# Tuning a nanobody against UPF0235 protein A2227_04950

The target was UPF0235 protein A2227_04950 from the Patescibacteria group, or possibly one domain of it. The site spanned several strands, an adjoining loop and part of a helix.

Target sequence: MLSEFKKQLAEKKELYLRLKIRPGAGANKIKEIMSDDTVKIDIAAAPVKGKANDELAKFLAREFSVPRKNVIILSGAADKTKLVKILTKL

Starting nanobody: QVQLVESGGGLVQAGGSLRLSCAASRSILWAFTVGWYRQAPGKQRELVADISPDGRTNYADSVKGRFTIARDNAKNTAYLQMNSLKPEDTAVYYCNARTEGYPDFQLWGQGTQVTVSS

Predicted structure:
């Protein structure tokens, strides 16, 4: 599901994602990529004090094979719609 | 790196109008407060106007009623309409994008010159 985004990250060394997050889910899951490229994600963490944000960042780091520190929530930390930046070290 | 590119600057007679544009190289402005700053020779850079992601606007007292900031998230662009221009509006105008959630990440344009002749 993320193959086009992974190609962009490899080519450009950086990737910006618009995400719509549902916390409190049973599992971390990419649910859908919308026609405007918004990625809907279920996150298996409570919607409290950054727990969902930490779990999201870990999930994306694994999905994109980057260090956790290379997943940066630029906007929407307290919102279900988020702008996230992903970097490679290269 | 994401780039902000300003356009629309130039030379105009006092009383005239200009419209500045600020476009981002990625479709990310929807998440940012976009601002216009200006710097005249020998002066500190000052905020002229900004517009939040939800559309709230703020203006410097010196431009209220003459300048209007707007955004078009579909075009990933922000605008500054400048009417009733005065010689003291002469400056380099810079576009800025920032978020409260990550204050160390700011984007700046390279600037566009506005010169208002009497």
């Amino acid at each position: 599901m993320l193959s086009e985004f992974k190609k962009q990250l490899a080519e450009k060394k950086e990737l910006y994602l618009r995400l719509k997050i549902r916390p409190g889910a049973g599992a971390n899951k990419i649910k859908e990529i919308m026609s405007d490229d918004t990625v809907k994600i279920d996150i298996a963490a409570a919607p409290v004090k950054g727990k969902a944000n930490d779990e999201l960042a870990k999930f994306l780091a694994r999905e994109f094979s980057v260090p956790r520190k290379n997943v940066i929530i630029l906007s929407g930390a307290a919102d279900k719609t988020k702008l996230v930046k992903i970097l490679t070290k290269l | 790196q994401v780039q902000l590119v300003e356009s629309g600057g130039g030379l105009v007679q006092a009383g005239g109008s200009l419209r500045l544009s600020c476009a981002a190289s990625r479709s990310i402005l929807w998440a940012f407060t976009v601002g216009w700053y200006r710097q005249a020779p020998g002066k500190q850079r000052e905020l002229v106007a900004d517009i939040s992601p939800d559309g709230r606007t703020n203006y410097a007292d010196s431009v209220k009623g003459r300048f209007t900031i707007a955004r078009d998230n579909a075009k990933n662009t922000a605008y500054l309409q400048m009417n009733s221009l005065k010689p003291e509006d002469t400056a380099v105008y810079y576009c800025n994008a920032r978020t409260e959630g990550y204050p160390d990440f700011q984007l700046w344009g390279q600037g566009t010159q506005v010169t208002v002749s009497s």

All structures and binding effects here came from evaluating computer-modelled interfaces, not from measurement. Numbering is sequential along each chain rather than following an antibody scheme.

At the start, the nanobody's CDR1 loop lay over the target's Y16, R18 and L83, while CDR3 met the target's I72, L74 and S75. Each candidate added mutations to the running best nanobody and was compared with it.

## 1. R26K and I28L

In CDR1, R26 touched the target's Y16 and sat near its like-charged K12, while I28 packed against target Y16 and L83. With R26K and I28L, predicted binding was about the same, and the starting design remained the running best. Both replacements kept the old contacts, as might be expected when charge and hydrophobic character are conserved.

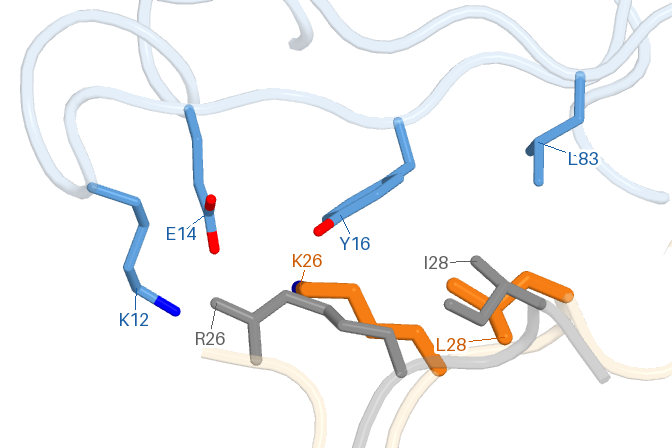
R26K and I28L near target K12, Y16 and L83, with old side chains gray, new ones orange and target residues blue. Only one of the repeated predictions is pictured each time, with dashes for its possible hydrogen bonds; the text goes by what most predictions agree on, which may be fewer bonds.

## 2. F32L and T99S

F32 in CDR1 rested on the target's L83. T99 in CDR3 hydrogen-bonded to the backbone of target L74 and touched S75. Trimming both, with F32L and T99S, gave a better predicted binder, which became the running best.

L32 still met L83, and S99 kept the hydrogen bond while losing the S75 contact. The nanobody's Q1 also lost a backbone hydrogen bond to target E14. Smaller side chains may have fitted more comfortably, though the contacts showed no obvious gain.

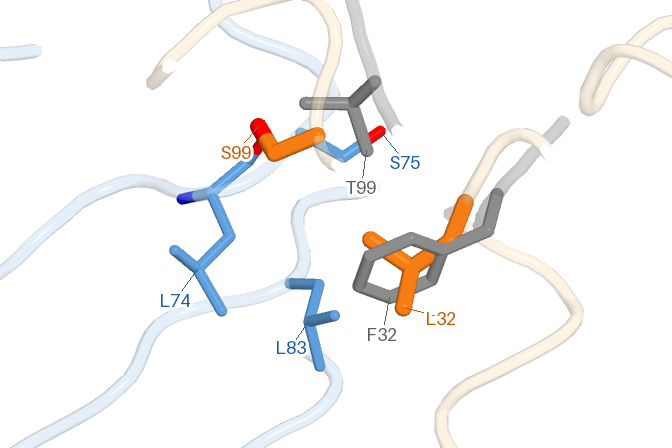
T99S and F32L beside target L74, S75 and L83.

## 3. L32F and S99A

L32F restored the ring against target L83, and S99A removed the hydroxyl bonded to target L74. The pair was predicted to impair binding and was dropped. F32 still packed on L83, but A99 only grazed L74. The missing hydrogen bond was a plausible cost, although the returning ring may also have mattered.

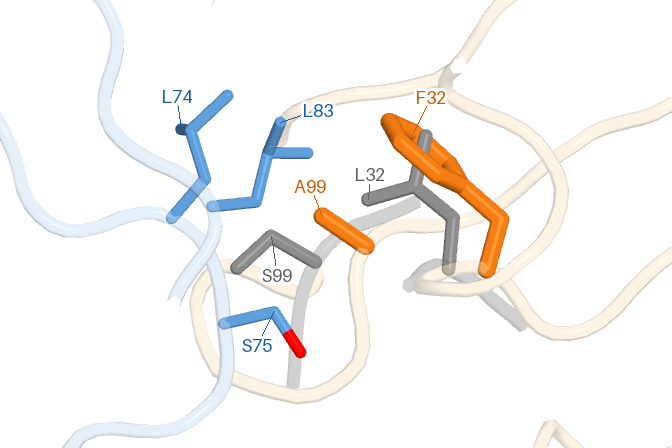
L32F and S99A with target L74, S75 and L83.

## 4. L32K and G101N

L32K put a charge where leucine met target L83, while G101N added an amide at a CDR3 glycine that hardly reached target L74. Predicted binding was much weaker, and no reliable pose emerged. Lysine would be a poor partner for a hydrophobic spot, but this candidate could not separate the two mutations.

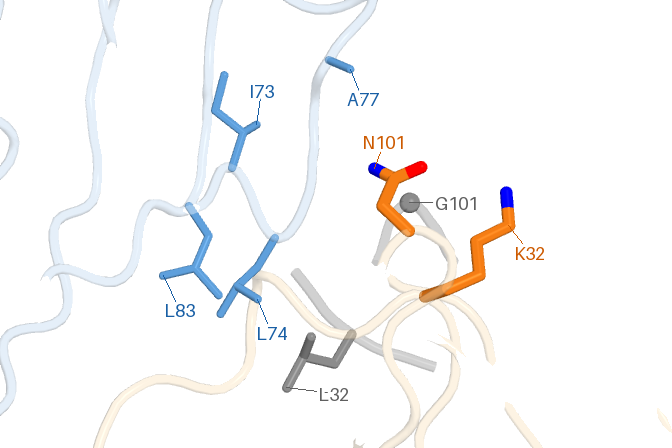
G101N and L32K, overlaid on the earlier pose, near target L74, A77 and L83.

## 5. A31S and F105V

A31 in CDR1 touched target L83 and made a backbone hydrogen bond to target S75. F105 in CDR3 now lay against the target's Y16 and L74. Combining A31S with F105V produced a far poorer predicted binder that the model could not place confidently. Valine may have been too short to span the ring's partners, and serine added polarity beside L83.

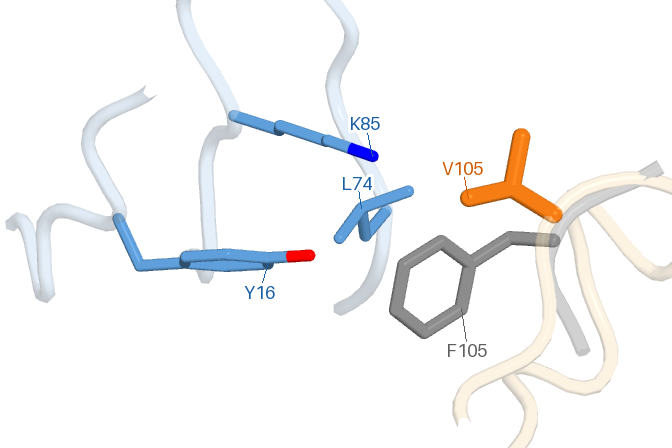
F105V near target Y16, L74 and K85.

## 6. I28N and Y102D

I28 covered target Y16 and L83, and Y102 in CDR3 covered target I72 and L74. I28N and Y102D made both positions polar. This candidate was expected to be a much weaker binder, and its binding arrangement was uncertain. Lost hydrophobic packing was a likely reason, though the two positions need not have contributed equally.

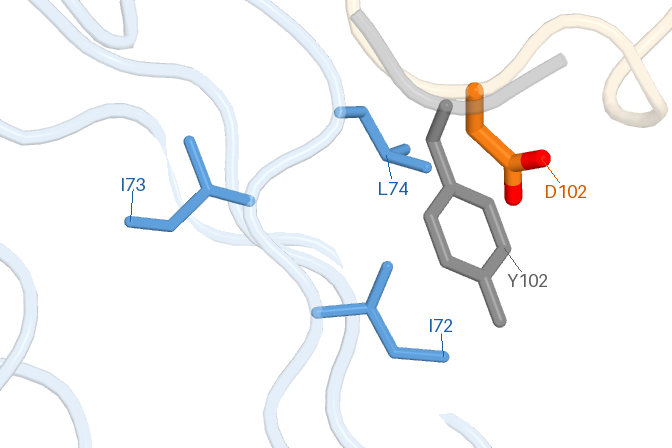
Y102D beside target I72, I73 and L74.

## 7. W30K and S99Y

W30 in CDR1 spread across the target's R18, T81, K82 and L83, while S99 held the backbone of target L74. W30K with S99Y was predicted to impair binding severely, leaving no trustworthy pose. Lysine would bring positive charge toward R18 and K82, and tyrosine might not fit the serine's space.

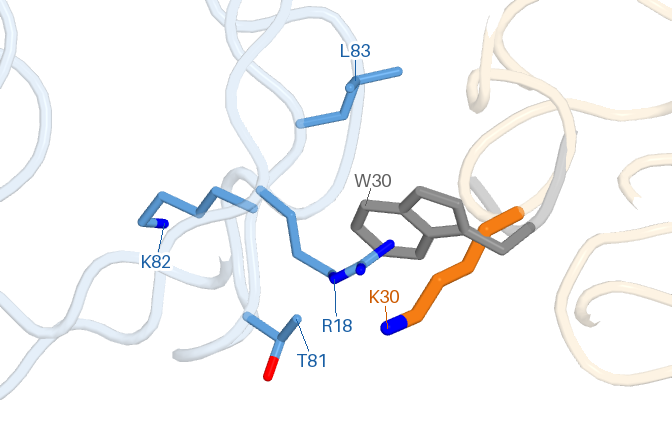
W30K, overlaid on the earlier pose, with target R18, T81, K82 and L83.

## 8. S99T and F105N

S99T returned the original threonine to the position bonded to target L74, and F105N replaced the ring lying on target Y16 and L74. Predicted binding was far weaker.

Both new residues touched L74, but the hydrogen bond and the contact from position 105 to Y16 disappeared. Y102 also lost its hold on target I72. Since threonine had formed that bond in the starting design, removing the ring may have unsettled CDR3 more broadly.

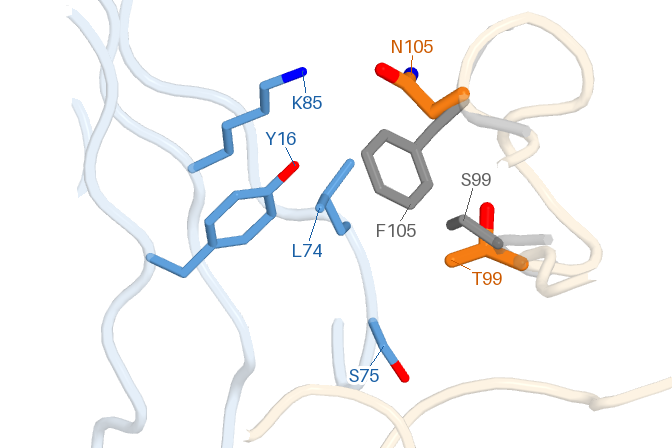
F105N and S99T near target Y16, L74, S75 and K85.

## 9. W30F and Y102D

W30F shrank the aromatic group over target R18, T81, K82 and L83. It came with Y102D, at the tyrosine touching target I72 and L74. Predicted binding was essentially unchanged, and the running best stood.

F30 kept the tryptophan's partners, while D102 retained only I72. G101 gained a backbone-to-backbone hydrogen bond with L74, perhaps compensating, and A31 lost its bond to target S75. Aspartate was therefore tolerable at 102 in this setting, which cast suspicion on I28N in candidate 6.

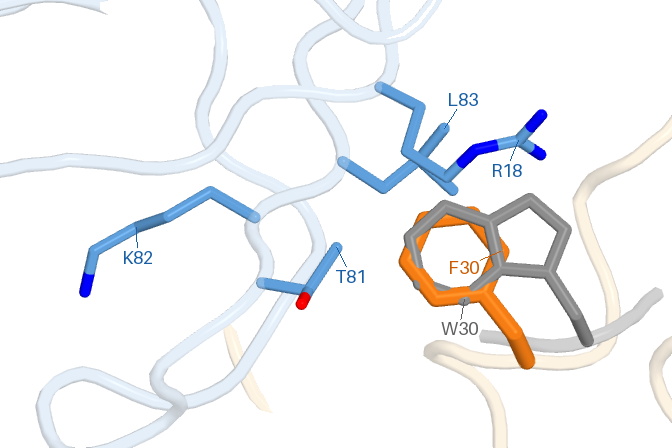
W30F against target R18, T81, K82 and L83.

## 10. W30F and S99N

W30F, on the same target patch, was next paired with S99N, replacing the hydroxyl bonded to target L74. The result was a much poorer predicted binder.

F30 again kept its contacts, and A31 again lost its bond to target S75. N99 touched L74 without hydrogen-bonding to it. Given candidate 9, S99N was the likelier cause, perhaps because its longer amide could not reproduce serine's geometry.

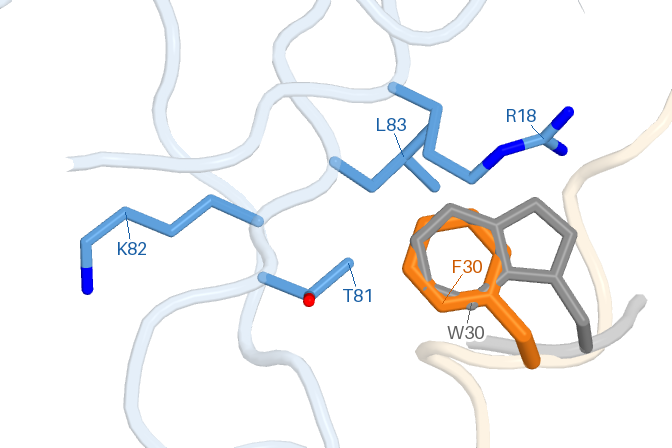
W30F and the target residues R18, T81, K82 and L83.

## 11. I28Y and Y102M

I28Y enlarged the side chain on target Y16 and L83, while Y102M put a flexible chain in place of the ring on target I72 and L74. A far weaker binder was expected.

Y28 kept both partners, but M102 reached only I72. Elsewhere, L32 lost L83 and F105 lost Y16. The bulkier residue at 28 may have pushed these neighbors away from the target.

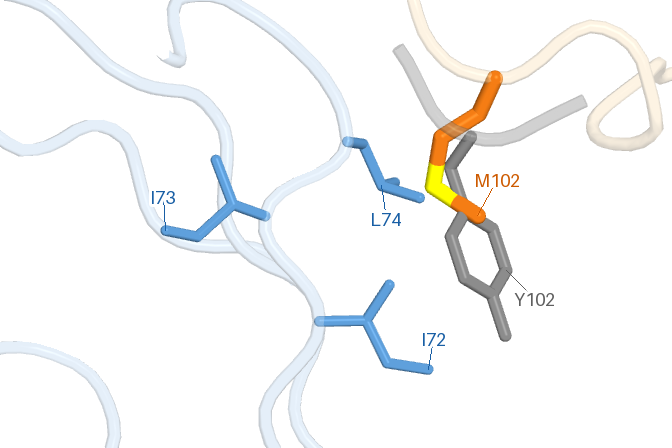
Y102M next to target I72, I73 and L74.

## 12. R26Q and G101N

R26Q removed the positive charge near target K12, and G101N revisited the glycine at the edge of target L74. Predicted binding stayed roughly level, so neither was kept.

Q26 only brushed target Y16. N101 packed on target L74 and S75 and hydrogen-bonded to the backbone of target G76 and A77. These contacts did not explain the lack of gain, but they showed room at 101 and made L32K the stronger suspect in candidate 4.

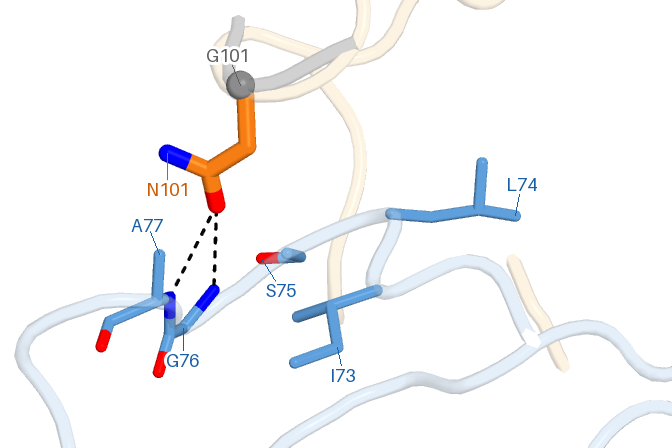
G101N along target L74, S75, G76 and A77.

## 13. A31Y and F105Y

A31Y placed a large ring where alanine met target S75 and L83. F105Y added a hydroxyl to the ring on target Y16 and L74. Together they were predicted to impair binding greatly, and the model found no dependable pose. Crowding at 31 was plausible, as was a poorly accommodated hydroxyl at 105.

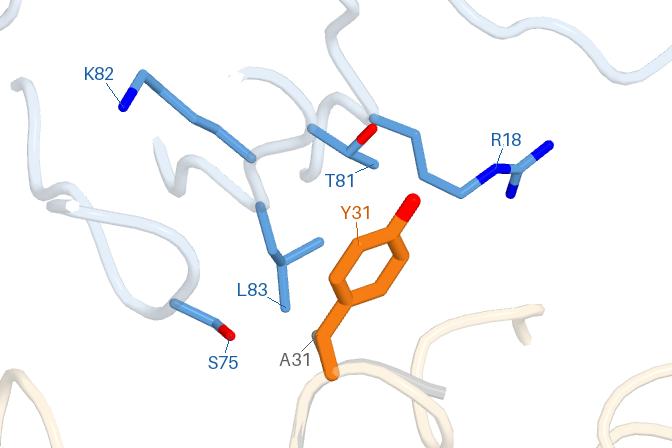
A31Y near target S75, T81 and L83.

## 14. D54K and G101V

D54 in CDR2 had no consistent target contact, and G101 scarcely touched target L74. With D54K and G101V, predicted binding was stronger, and this candidate became the running best.

K54 formed a salt bridge with the target's D79, and V101 packed against target L74 and S75. F105 also reached target K85, while A31 gave up its bond to S75. A complementary charge and added hydrophobic packing both offered explanations, but their shares could not be separated.

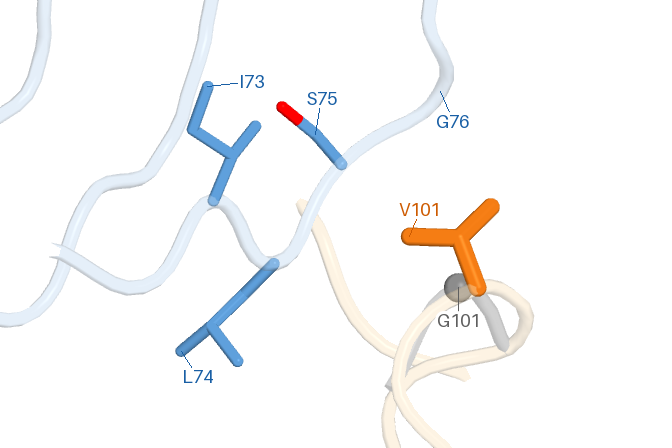
G101V beside target L74, S75 and G76.

## 15. W30H and F105W

W30H put a smaller, more polar ring over target R18, T81, K82 and L83. F105W enlarged the ring on target Y16, L74 and K85. The candidate was a far poorer predicted binder.

H30 hydrogen-bonded to the K82 backbone and W105 to Y16, but W105 no longer touched K85. The K54 salt bridge vanished, as did a backbone hydrogen bond between the nanobody's V2 and target E14, although Q1 now touched E14. The new bonds apparently did not make up for the altered fit.

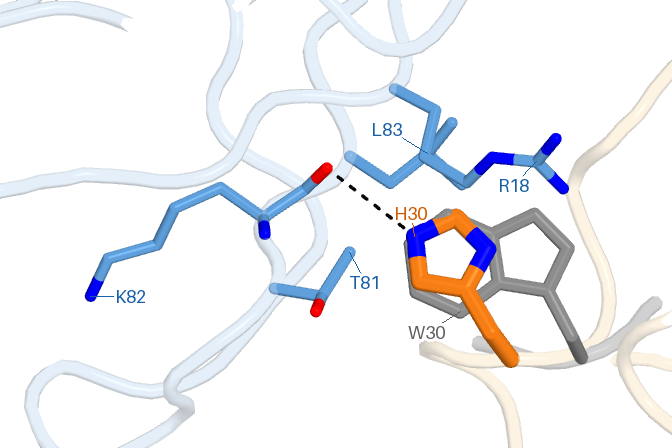
W30H over target R18, T81, K82 and L83.

## 16. W30N and S99F

W30N replaced the broad ring over target R18, T81, K82 and L83 with a small amide. S99F put a ring at the serine that touched and bonded to target L74. Predicted binding was much weaker, with no convincing pose. The pair probably sacrificed packing in CDR1 and crowded CDR3.

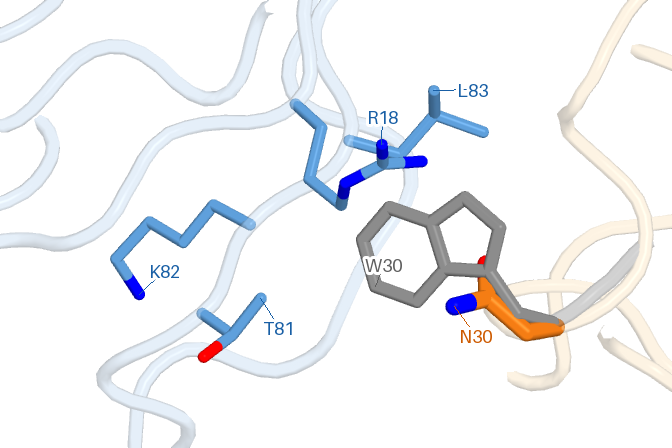
W30N, overlaid on the earlier pose, near target R18, T81, K82 and L83.

## 17. S27G and I28T

In the running best, S27 of CDR1 hydrogen-bonded to target R18, and I28 still lay on target Y16 and L83. S27G with I28T was expected to be a weaker binder.

G27 made no lasting contact, while T28 kept both partners with a smaller, more polar side chain. Q1 regained its bond to target E14, but the K54 salt bridge was lost. Fewer polar links and thinner packing could both have contributed.

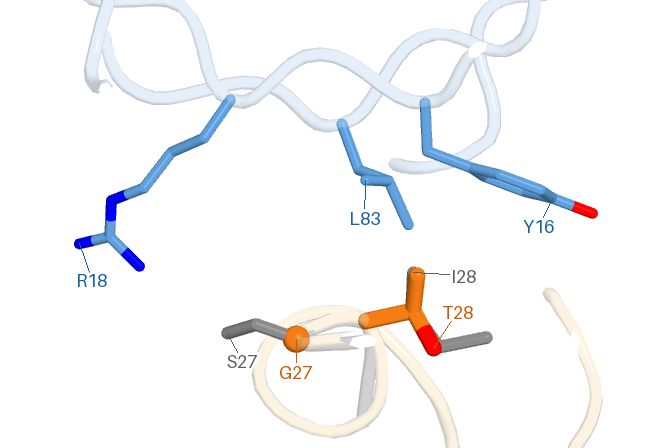
I28T and S27G with target Y16, R18 and L83.

## 18. K54R and V101H

K54R kept the positive charge paired with target D79, while V101H changed the side chain on target L74 and S75. This gave a poorer predicted binder, and neither mutation was retained.

R54 preserved the salt bridge, H101 kept valine's partners and added target A77, and A31 recovered its bond to S75. The contacts did not account for the decline.

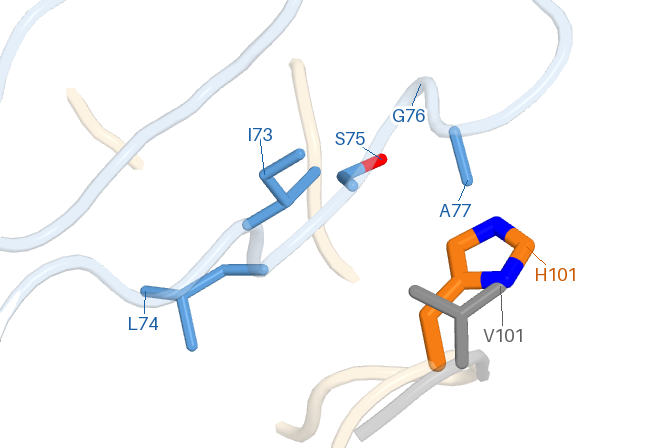
V101H alongside target L74, S75 and A77.

## 19. Y102I and F105S

Y102I and F105S removed the CDR3 rings, the first from target I72 and L74 and the second from target Y16, L74 and K85. The pair was predicted to impair binding sharply. I102 only skimmed target I72 and I73, and S105 hardly reached L74, suggesting that much of the loop's hydrophobic packing was gone.

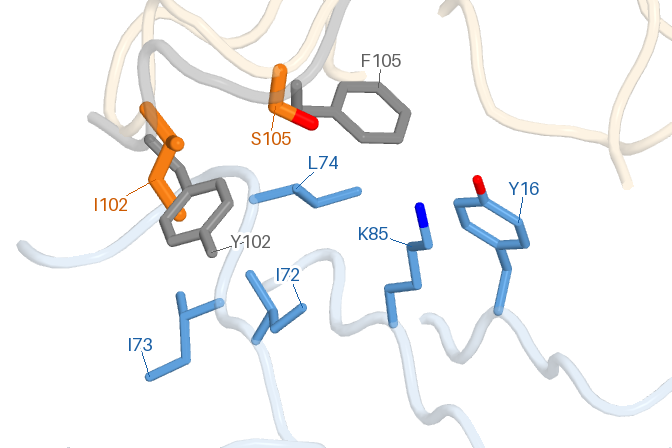
Y102I and F105S near target Y16, I72, L74 and K85.

## The resulting design

Candidate 14 was the best overall, carrying F32L, D54K, T99S and G101V. It was a far better predicted binder than the starting nanobody, with moderate confidence in its modelled interface.

Final nanobody: QVQLVESGGGLVQAGGSLRLSCAASRSILWALTVGWYRQAPGKQRELVADISPKGRTNYADSVKGRFTIARDNAKNTAYLQMNSLKPEDTAVYYCNARSEVYPDFQLWGQGTQVTVSS

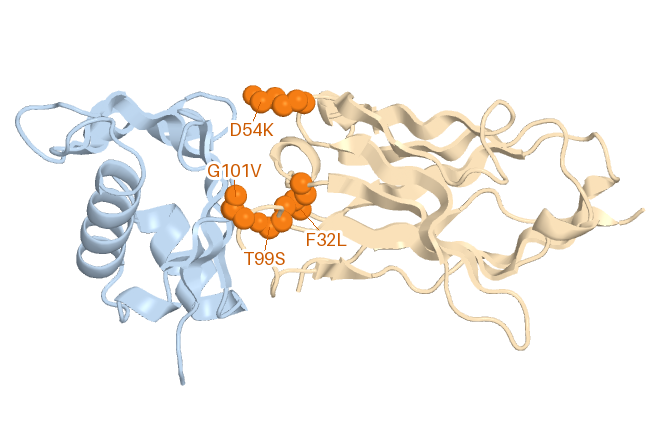
The final complex, with the target pale blue, the nanobody pale orange and side chains that differ from the start as orange spheres.

## What the predictions favor

The predictions favored hydrophobic cover over the target's Y16, L74 and L83. In the binder's CDR1, that meant isoleucine or leucine at 28, tryptophan or possibly phenylalanine at 30, alanine at 31 and leucine at 32. In CDR3, it meant valine at 101 and phenylalanine at 105. Every candidate that replaced F105 was a much poorer predicted binder, even with another aromatic residue.

The favored polar contacts were the binder's S99 to the target's L74 backbone and K54 to target D79, with S27 to target R18 possibly helping. Binder positions 26 and 102 looked more forgiving.

The changes to avoid were polar or charged residues at 28, 30 and 32, bulky rings at 28 and 31, and departures from serine at 99. All mutations were tested in pairs, so these single-position preferences remain inferences.